Client: My target is a MerR family transcriptional regulator from Actinomycetes, or possibly one domain of it: MYAISVAASMVSMEIQNLRVYERRGLLRPDRTEGGTRLYSADDVARLARIRDLLADGLNLAGVARVLDLEDEVDRLRARLDEAGDESGNESGDESGDESGDERRESA

The starting binder is this nanobody: QLQLVESGGGLVQAGGSLRLSCTASGSALSMGWFRQGPGKEREFVAVINFEGGAIYYVDSVKGRFTISRDNAKNTLYLQMNSLKSEDTAVYYCAALAYTSSRWKFYWGKGTRVTVSS

The predicted pose of the binder on its target:
């Protein structure tokens, strides 16, 4: 778990933007008993995804919809894996293929 | 996918210095150091973002620890000066990287630092 300043630094974002993303429901960091935001490793990875989608030209409403869809795909894939079901998902069929998956980071 | 190899841990007396190294097998957006003391949760120590070079430290190490990198070798350093017994921990290198079509947080195996009083 990490403070907001650490999370923002890791993804090259302004702290105020992280607060906006939380208000818009794009992520839900945990909080201490004193109300301080704590970000998980998954939260930081999600912030990096938000950054990619914004760079692709989506507005925040579009980003929210993509994130919701990717979360749903992840949940469905996890259920299929638990059932020992067909692995119709080839390695290249990651959720988000249509909007953000083509973006390869070169940083 | 991304491999992180730490080195440089050891036993040192209070007031001493130690330099940790972490070599990454590929590119990352950010790298940093975390530590876990005996019976404690893993805590943030320092991070550097490679796009703008921004650096952030936890308050307890400001002025004593310096994070830096060698761009040519994909190597992250943590120079630890004026060590205190409270700095005793396993130190983990961490990286935020885009691999296999996903952003992931990668961890090294850790290197033990023991500061004797």
């Amino acid at each position: 778990m990490y403070a907001i300043s650490v999370a923002a630094s890791m993804v090259s974002m302004e702290i105020q933007n992280l607060r906006v993303y939380e208000r818009r429901g794009l992520l839900r960091p945990d909080r201490t008993e004193g109300g301080t935001r704590l970000y998980s490793a998954d939260d930081v990875a999600r912030l990096a995804r938000i950054r990619d989608l914004l760079a692709d030209g989506l507005n925040l409403a579009g980003v929210a919809r993509v994130l919701d869809l990717e979360d749903e795909v992840d949940r469905l894939r996890a259920r299929l894996d638990e059932a020992g079901d067909e692995s119709g998902n080839e390695s290249g069929d990651e959720s988000g293929d249509e909007s953000g998956d083509e973006r390869r980071e070169s940083a | 996918q991304l491999q992180l190899v730490e080195s440089g841990g050891g036993l040192v007396q209070a007031g001493g210095s130690l330099r940790l190294s972490c070599t990454a097998s590929g590119s990352a957006l950010s790298m940093g150091w975390f530590r876990q003391g005996p019976g404690k949760e893993r805590e943030f120590v320092a991070v550097i973002n490679f796009e703008g070079g921004a650096i952030y430290y936890v308050d307890s190490v400001k002025g004593r620890f310096t994070i830096s990198r060698d761009n040519a070798k994909n190597t992250l350093y943590l120079q630890m000066n004026s060590l205190k017994s409270e700095d005793t921990a396993v130190y983990y290198c961490a990286a935020l990287a885009y691999t296999s079509s996903r952003w992931k947080f990668y961890w090294g195996k850790g290197t033990r630092v023991t500061v004797s009083s």

Where does it sit?

Consultant: On a mostly helical site. Target Tyr2, Val6, Met10, Ala41, Val44, Ala45 and Ala48 offer a largely nonpolar surface, while Ser9, Ser12, Arg49, Arg51, Asp52, Glu70 and Asp74 offer polar partners. Numbering is sequential along each chain, with no antibody scheme. Every structure here, and every gain, loss or tie, is a computed estimate rather than a measurement.

Client: Take Y56S/L96Q. Binder Tyr56 hydrogen-bonds to target Ser5 and rests against it and Val6, while binder Leu96 touches target Met10 and Val44. Where does this design land relative to the start?

Consultant: Far below it in the predictions, with no reliable placement on the target. Both swaps give up hydrophobic surface, which may be the cause, but their effects can't be separated.

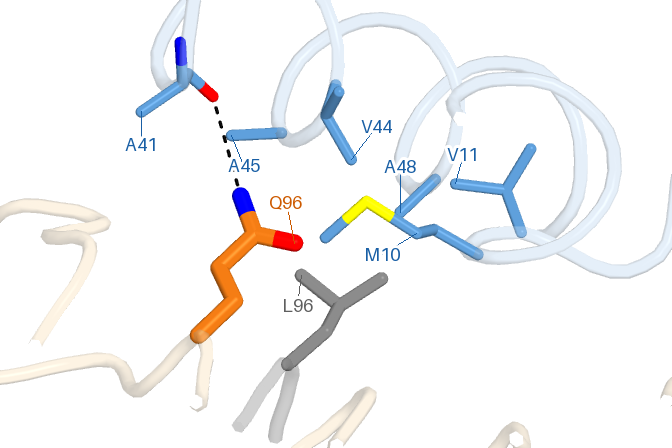
The L96Q swap, with the old side chain in gray, the new in orange, and target residues including Met10, Val44 and Ala48 in blue. Here and below, any dashes link polar atoms that lie close in one sampled model; the description keeps to bonds found in a majority of the models.

Client: Binder Trp103 lies against target Ala45, Ala48, Arg49 and Asp52, hydrogen-bonding to the last. Binder Phe105 touches target Tyr2, Met10, Ala41 and Val44. Is W103Y/F105L expected to keep, gain or lose binding?

Consultant: It is expected to gain, and becomes the parent, the design that further swaps build on. Tyr103 keeps the tryptophan's contacts, and Leu105 drops only Val44. Binder Asn49 loses its hydrogen bond to target Ser12, but binder Arg102 now touches target Glu70 and bonds to its backbone. Smaller side chains may let the loop settle better, though this design alone credits neither swap.

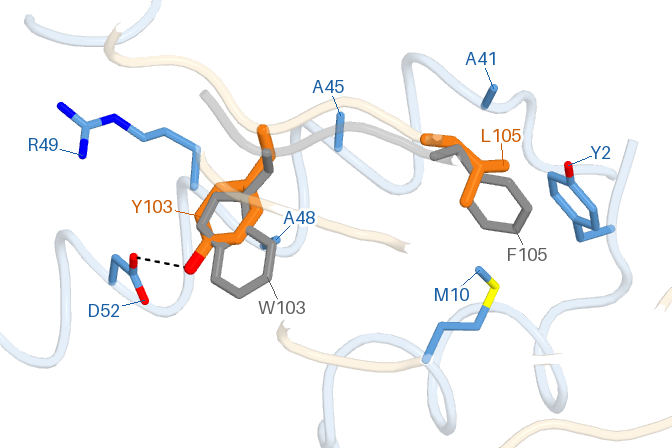
W103Y/F105L with target Tyr2, Met10, Ala41, Ala45, Ala48, Arg49 and Asp52.

Client: What is the expected affinity change for L96I, at the leucine beside target Met10 and Val44?

Consultant: A large predicted decrease, and no convincing bound structure emerges. Isoleucine is just as hydrophobic but branches nearer the backbone, so shape probably matters here.

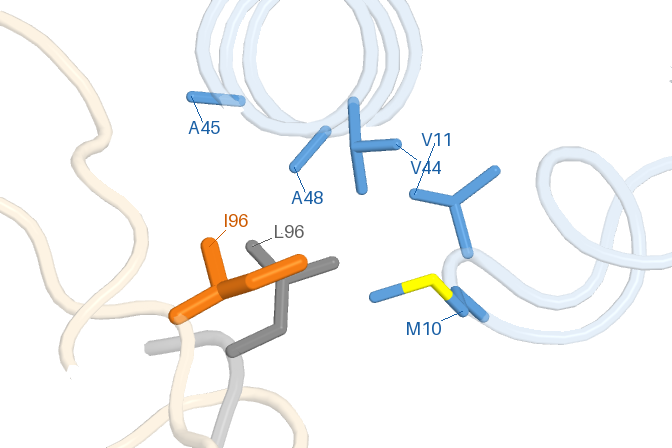
L96I with target Met10, Val11, Val44, Ala45 and Ala48.

Client: Y103F removes the hydroxyl from the tyrosine that hydrogen-bonds to target Asp52. Where does it land against the parent?

Consultant: It is predicted far below, without a dependable pose. Phenylalanine keeps the ring but cannot donate a hydrogen bond, as tyrosine and tryptophan both do. That bond likely helps anchor the loop.

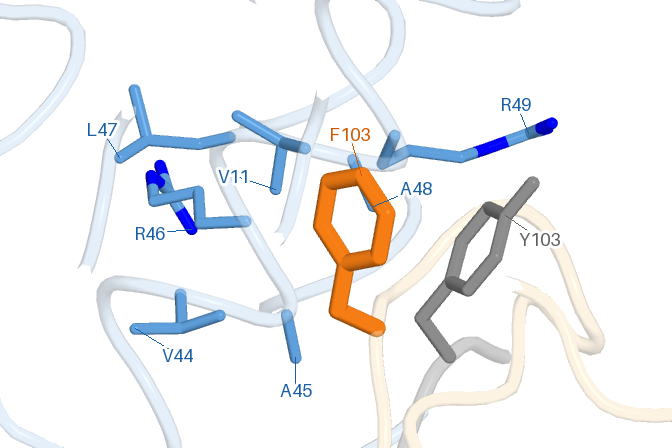
Y103F laid onto the parent's pose, with target residues including Val44, Ala45, Ala48 and Arg49.

Client: Binder Glu51 forms a salt bridge with target Arg51. Would E51D keep, gain or lose binding?

Consultant: A gain is predicted, making this the new parent. Asp51 keeps the bridge, although binder Asn49 loses its bond to the backbone of target Met10. The contacts don't explain the gain; perhaps the shorter acid gives up less freedom on pairing.

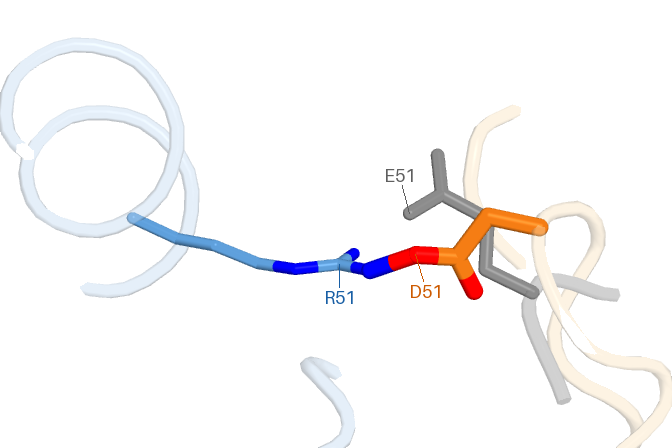
E51D with target Arg51.

Client: Binder Leu29 grazes target Ala48 and Arg51, and binder Ser30 hydrogen-bonds to the backbone of target Met10. How should affinity change with L29A/S30L?

Consultant: It is expected to fall sharply, and the nanobody finds no trustworthy position. Leucine's side chain cannot hydrogen-bond and may crowd the target backbone, but trimming Leu29 could also contribute.

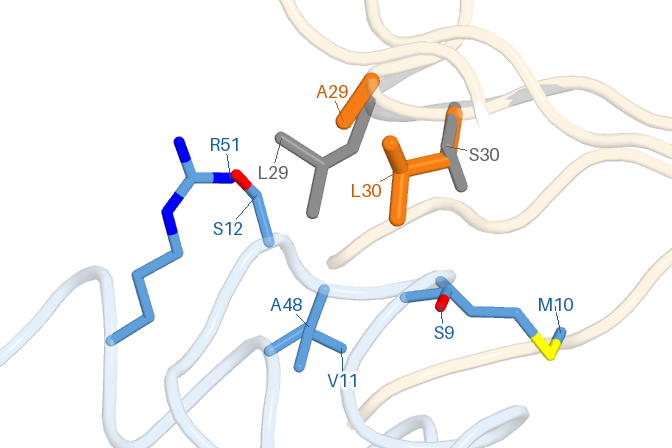
L29A/S30L laid onto the parent's pose, with target residues including Met10, Ser12, Ala48 and Arg51.

Client: Binder Asn49 bonds to the backbone of target Ser9 and leans on target Ser12. Where does N49L land?

Consultant: Far below the parent, as modelled. The nanobody adopts a different pose, with Leu49 against target Glu72 and Val73. Leucine is similar in size but lacks the amide, so the original arrangement probably needs a polar group here.

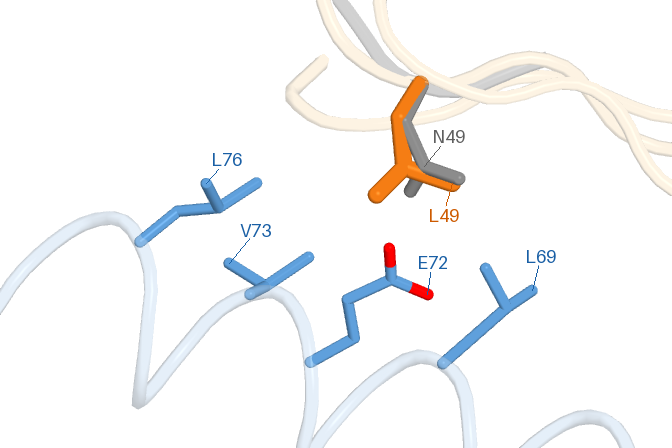
N49L, with the parent laid onto the variant's pose, beside target Leu69, Glu72, Val73 and Leu76.

Client: Y103W/K104S changes the tyrosine on target Ala45, Ala48, Arg49 and Asp52, and a lysine that only brushes Ala45. Is binding likely to be kept, gained or lost?

Consultant: A heavy loss is predicted. Both new residues keep those contacts, but the pose shifts, and binder Arg102 loses its hold on target Glu70 and its salt bridge to target Asp74. The cost may lie with that neighbour, and either swap could be responsible.

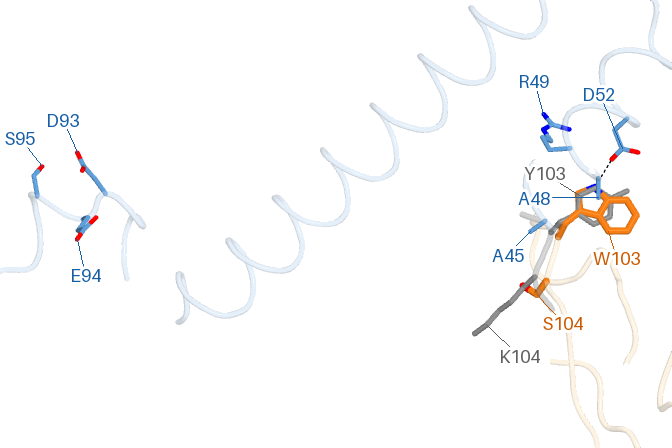
Y103W/K104S with target residues including Ala45, Ala48, Arg49 and Asp52.

Client: What affinity change is expected for S30D, at the serine bonded to the backbone of target Met10?

Consultant: A large computed decrease, leaving the pose uncertain. Serine can donate a hydrogen bond to a backbone carbonyl, whereas charged aspartate cannot. Like leucine earlier, it may also be too big.

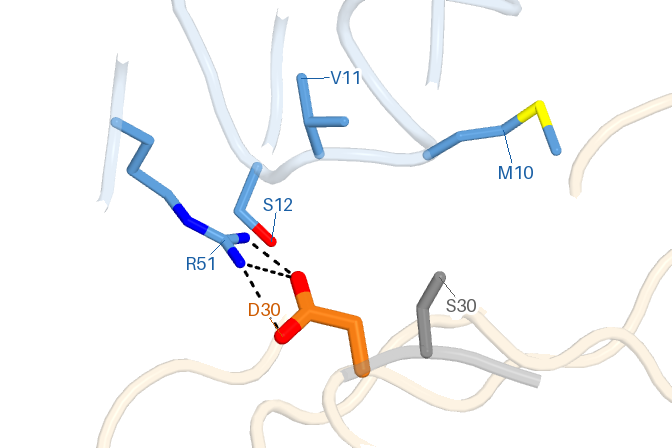
S30D with target Met10, Val11, Ser12 and Arg51.

Client: Where does K104S alone land, given how lightly the lysine meets target Ala45?

Consultant: Below the parent, by prediction. Ser104 still skims Ala45, and binder Leu29 settles against target Ala48. However, binder Arg102 lets go of target Glu70, and binder Asn49 loses its bond to target Ser9. The lysine may matter indirectly, by helping to shape the loop.

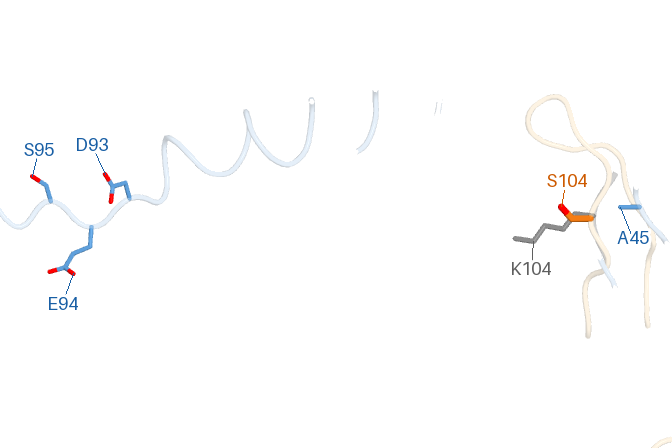
K104S with target Ala45, Asp93, Glu94 and Ser95.

Client: And Y103W alone, at the ring lying between target Ala45 and Asp52? Should it keep, gain or lose binding?

Consultant: It is expected to lose binding. Trp103 makes the same contacts and binder Leu29 picks up target Arg51, but binder Arg102 again parts from target Glu70. The larger ring seems to keep its neighbour from seating.

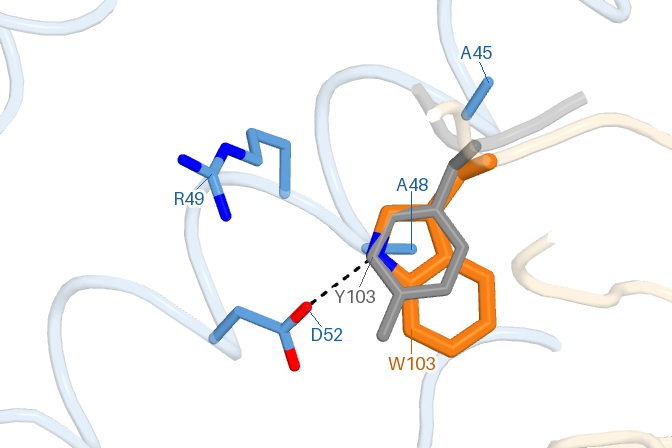
Y103W with target Ala45, Ala48, Arg49 and Asp52.

Client: Binder Gly52 has no lasting contact with the target. What is the expected affinity change for G52D?

Consultant: A predicted increase, so this design becomes the parent. The binder's new Asp52 hydrogen-bonds to target Ser12. It probably helps by adding a polar contact without costing an existing one.

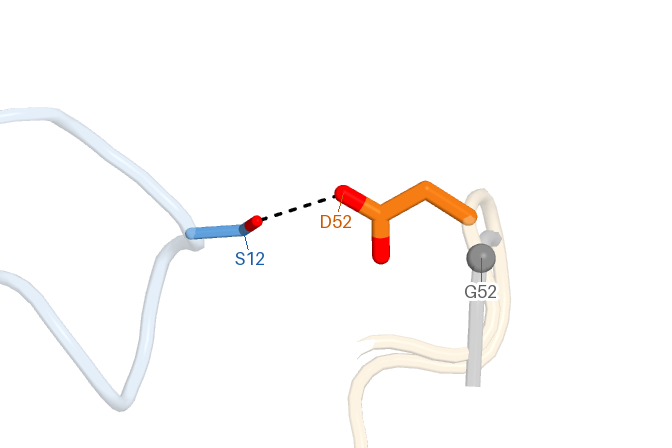
G52D with target Ser12.

Client: Where does Y103W/K104S land on this parent? The tyrosine still bonds to the target's Asp52, and the lysine just reaches target Ala45.

Consultant: Far below, in the predictions. Both positions keep their contacts, and binder Ser30, Asn49 and Leu96 each add one with target Met10. Yet binder Arg102 loses target Glu70, and those additions apparently don't compensate.

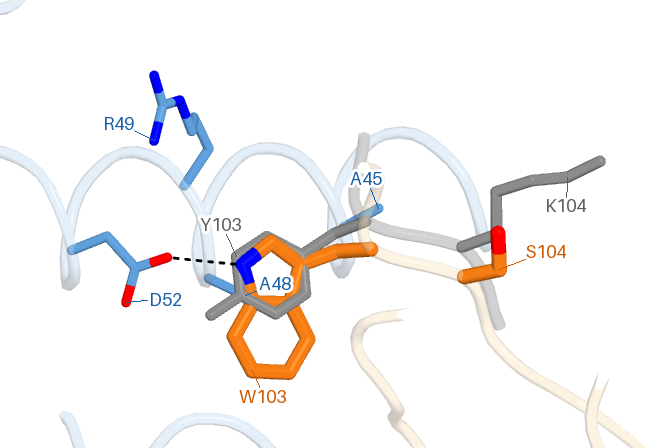
Y103W/K104S with target Ala45, Ala48, Arg49 and Asp52.

Client: D51E lengthens the acid paired with target Arg51. Is it likely to keep, gain or lose binding?

Consultant: A loss is predicted. Glu51 keeps the salt bridge but also comes close to the target's Asp52. Repulsion between those acids may be why the shorter aspartate is favored in both comparisons.

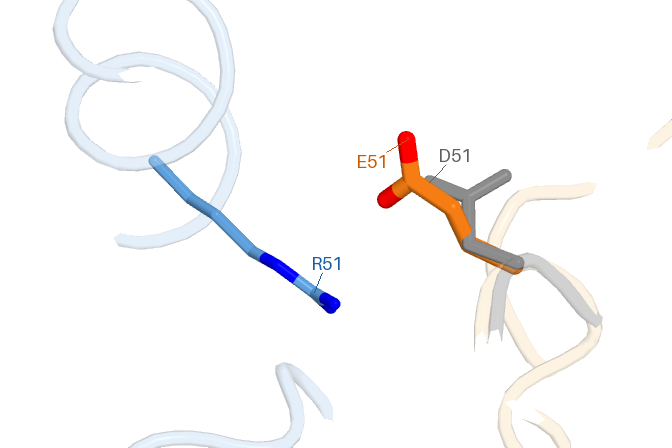
D51E with target Arg51.

Client: D52S/Y103W replaces the binder aspartate bonded to target Ser12 and the tyrosine bonded to the target's own Asp52. How should affinity change?

Consultant: A steep decrease is expected. Both hydrogen bonds survive, and binder Ser30, Asn49 and Leu96 add contacts with target Met10. But Asn49 loses target Ser9, and binder Arg102 loses target Glu70. The latter echoes the other tryptophan designs, though serine's share is unknown.

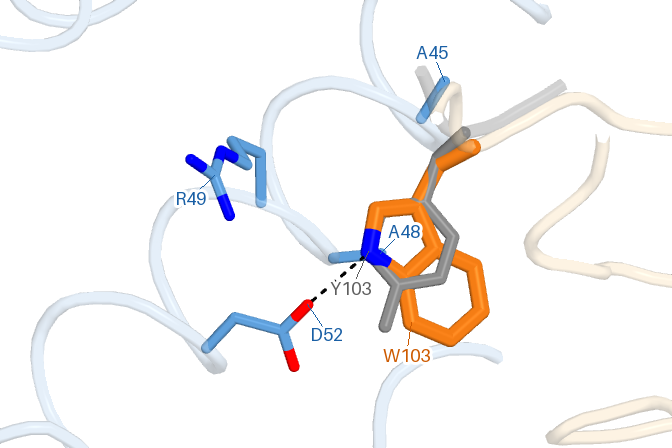
The Y103W swap of this pair, with target Ala45, Ala48, Arg49 and Asp52.

Client: Where does Y103W land by itself on this parent, whose tyrosine covers target Ala45, Ala48, Arg49 and Asp52?

Consultant: It is computed to land far below. Tryptophan keeps those partners and binder Leu96 gains target Met10, but binder Arg102 comes away from target Glu70 once more. This suggests that a side chain can preserve its own contacts while spoiling a neighbour's.

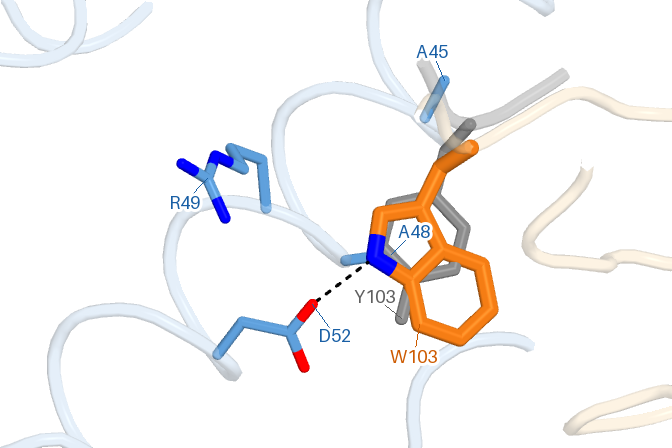
Y103W beside target Ala45, Ala48, Arg49 and Asp52.

Client: Binder Tyr56 now rests on target Ser9. Would Y56E keep, gain or lose binding?

Consultant: It is predicted to lose a great deal. Glu56 still touches Ser9 and binder Leu105 gains target Met10, but binder Asn49 loses its bond to the Ser9 backbone. A flexible, charged side chain probably covers this surface less well than a broad ring.

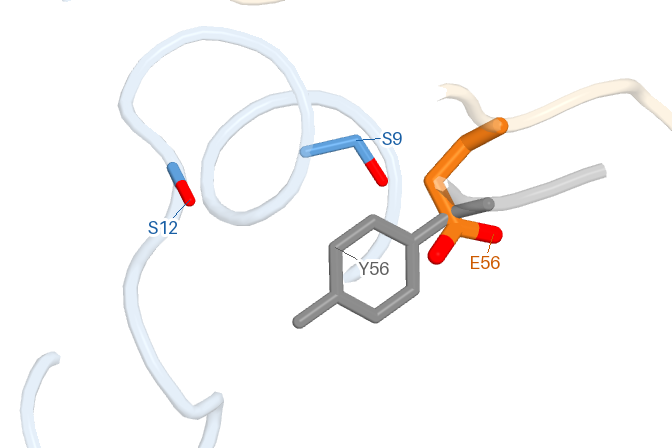
Y56E with target Ser9 and Ser12.

Client: Binder Leu105 sits against target Tyr2 and Ala41. What is the expected affinity change for L105I?

Consultant: None to speak of is predicted, so the parent stays. Ile105 keeps both contacts and adds target Met10 and Val44. This spot seems to accept either shape, and touching more residues brings no evident benefit.

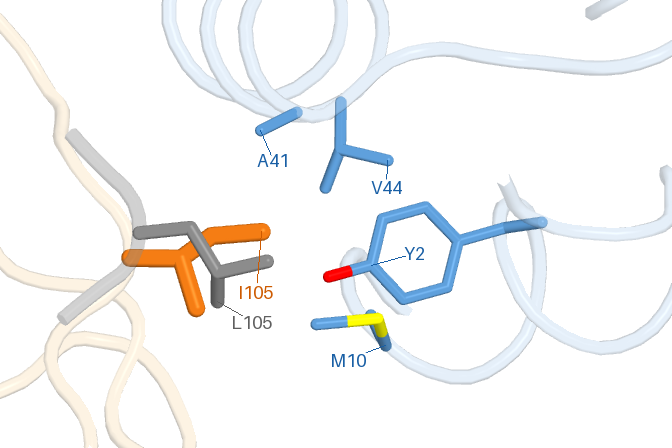
L105I with target Tyr2, Met10, Ala41 and Val44.

Client: Which design comes out best overall?

Consultant: The one carrying E51D/G52D/W103Y/F105L. It is predicted to be far better than the start, with a confidently modelled interface. Its sequence is: QLQLVESGGGLVQAGGSLRLSCTASGSALSMGWFRQGPGKEREFVAVINFDDGAIYYVDSVKGRFTISRDNAKNTLYLQMNSLKSEDTAVYYCAALAYTSSRYKLYWGKGTRVTVSS

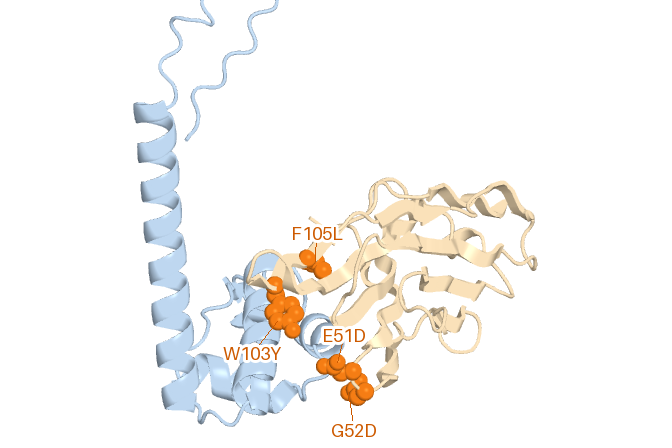
The whole final complex, with the target in pale blue, the binder in pale orange and the E51D/G52D/W103Y/F105L side chains as orange spheres.

Client: So what does this target want from a binder?

Consultant: The predictions favor a well-fitted hydrophobic center. Binder Phe34 and Phe44 together cover target Tyr2, Val6 and Met10, binder Leu96 meets target Val44 and Ala48, and binder position 105 takes leucine or isoleucine. At binder 103 they favor tyrosine, which bonds to target Asp52 and appears to leave binder Arg102 free to engage target Glu70 as well as Asp74.

Around that center they favor short polar side chains on the binder: Ser30 and Asn49 for the target backbone at Met10 and Ser9, Asp51 for target Arg51, and Asp52 for target Ser12. They also favor keeping binder Tyr56 and Lys104, despite the lysine's slight contact.

They argue against aspartate at binder 30, leucine at 49, glutamate at 51 or 56, isoleucine at 96, serine at 104, and phenylalanine or tryptophan at 103. Several of those swaps look conservative, so at this site length, branching and a single hydroxyl deserve as much attention as chemical class.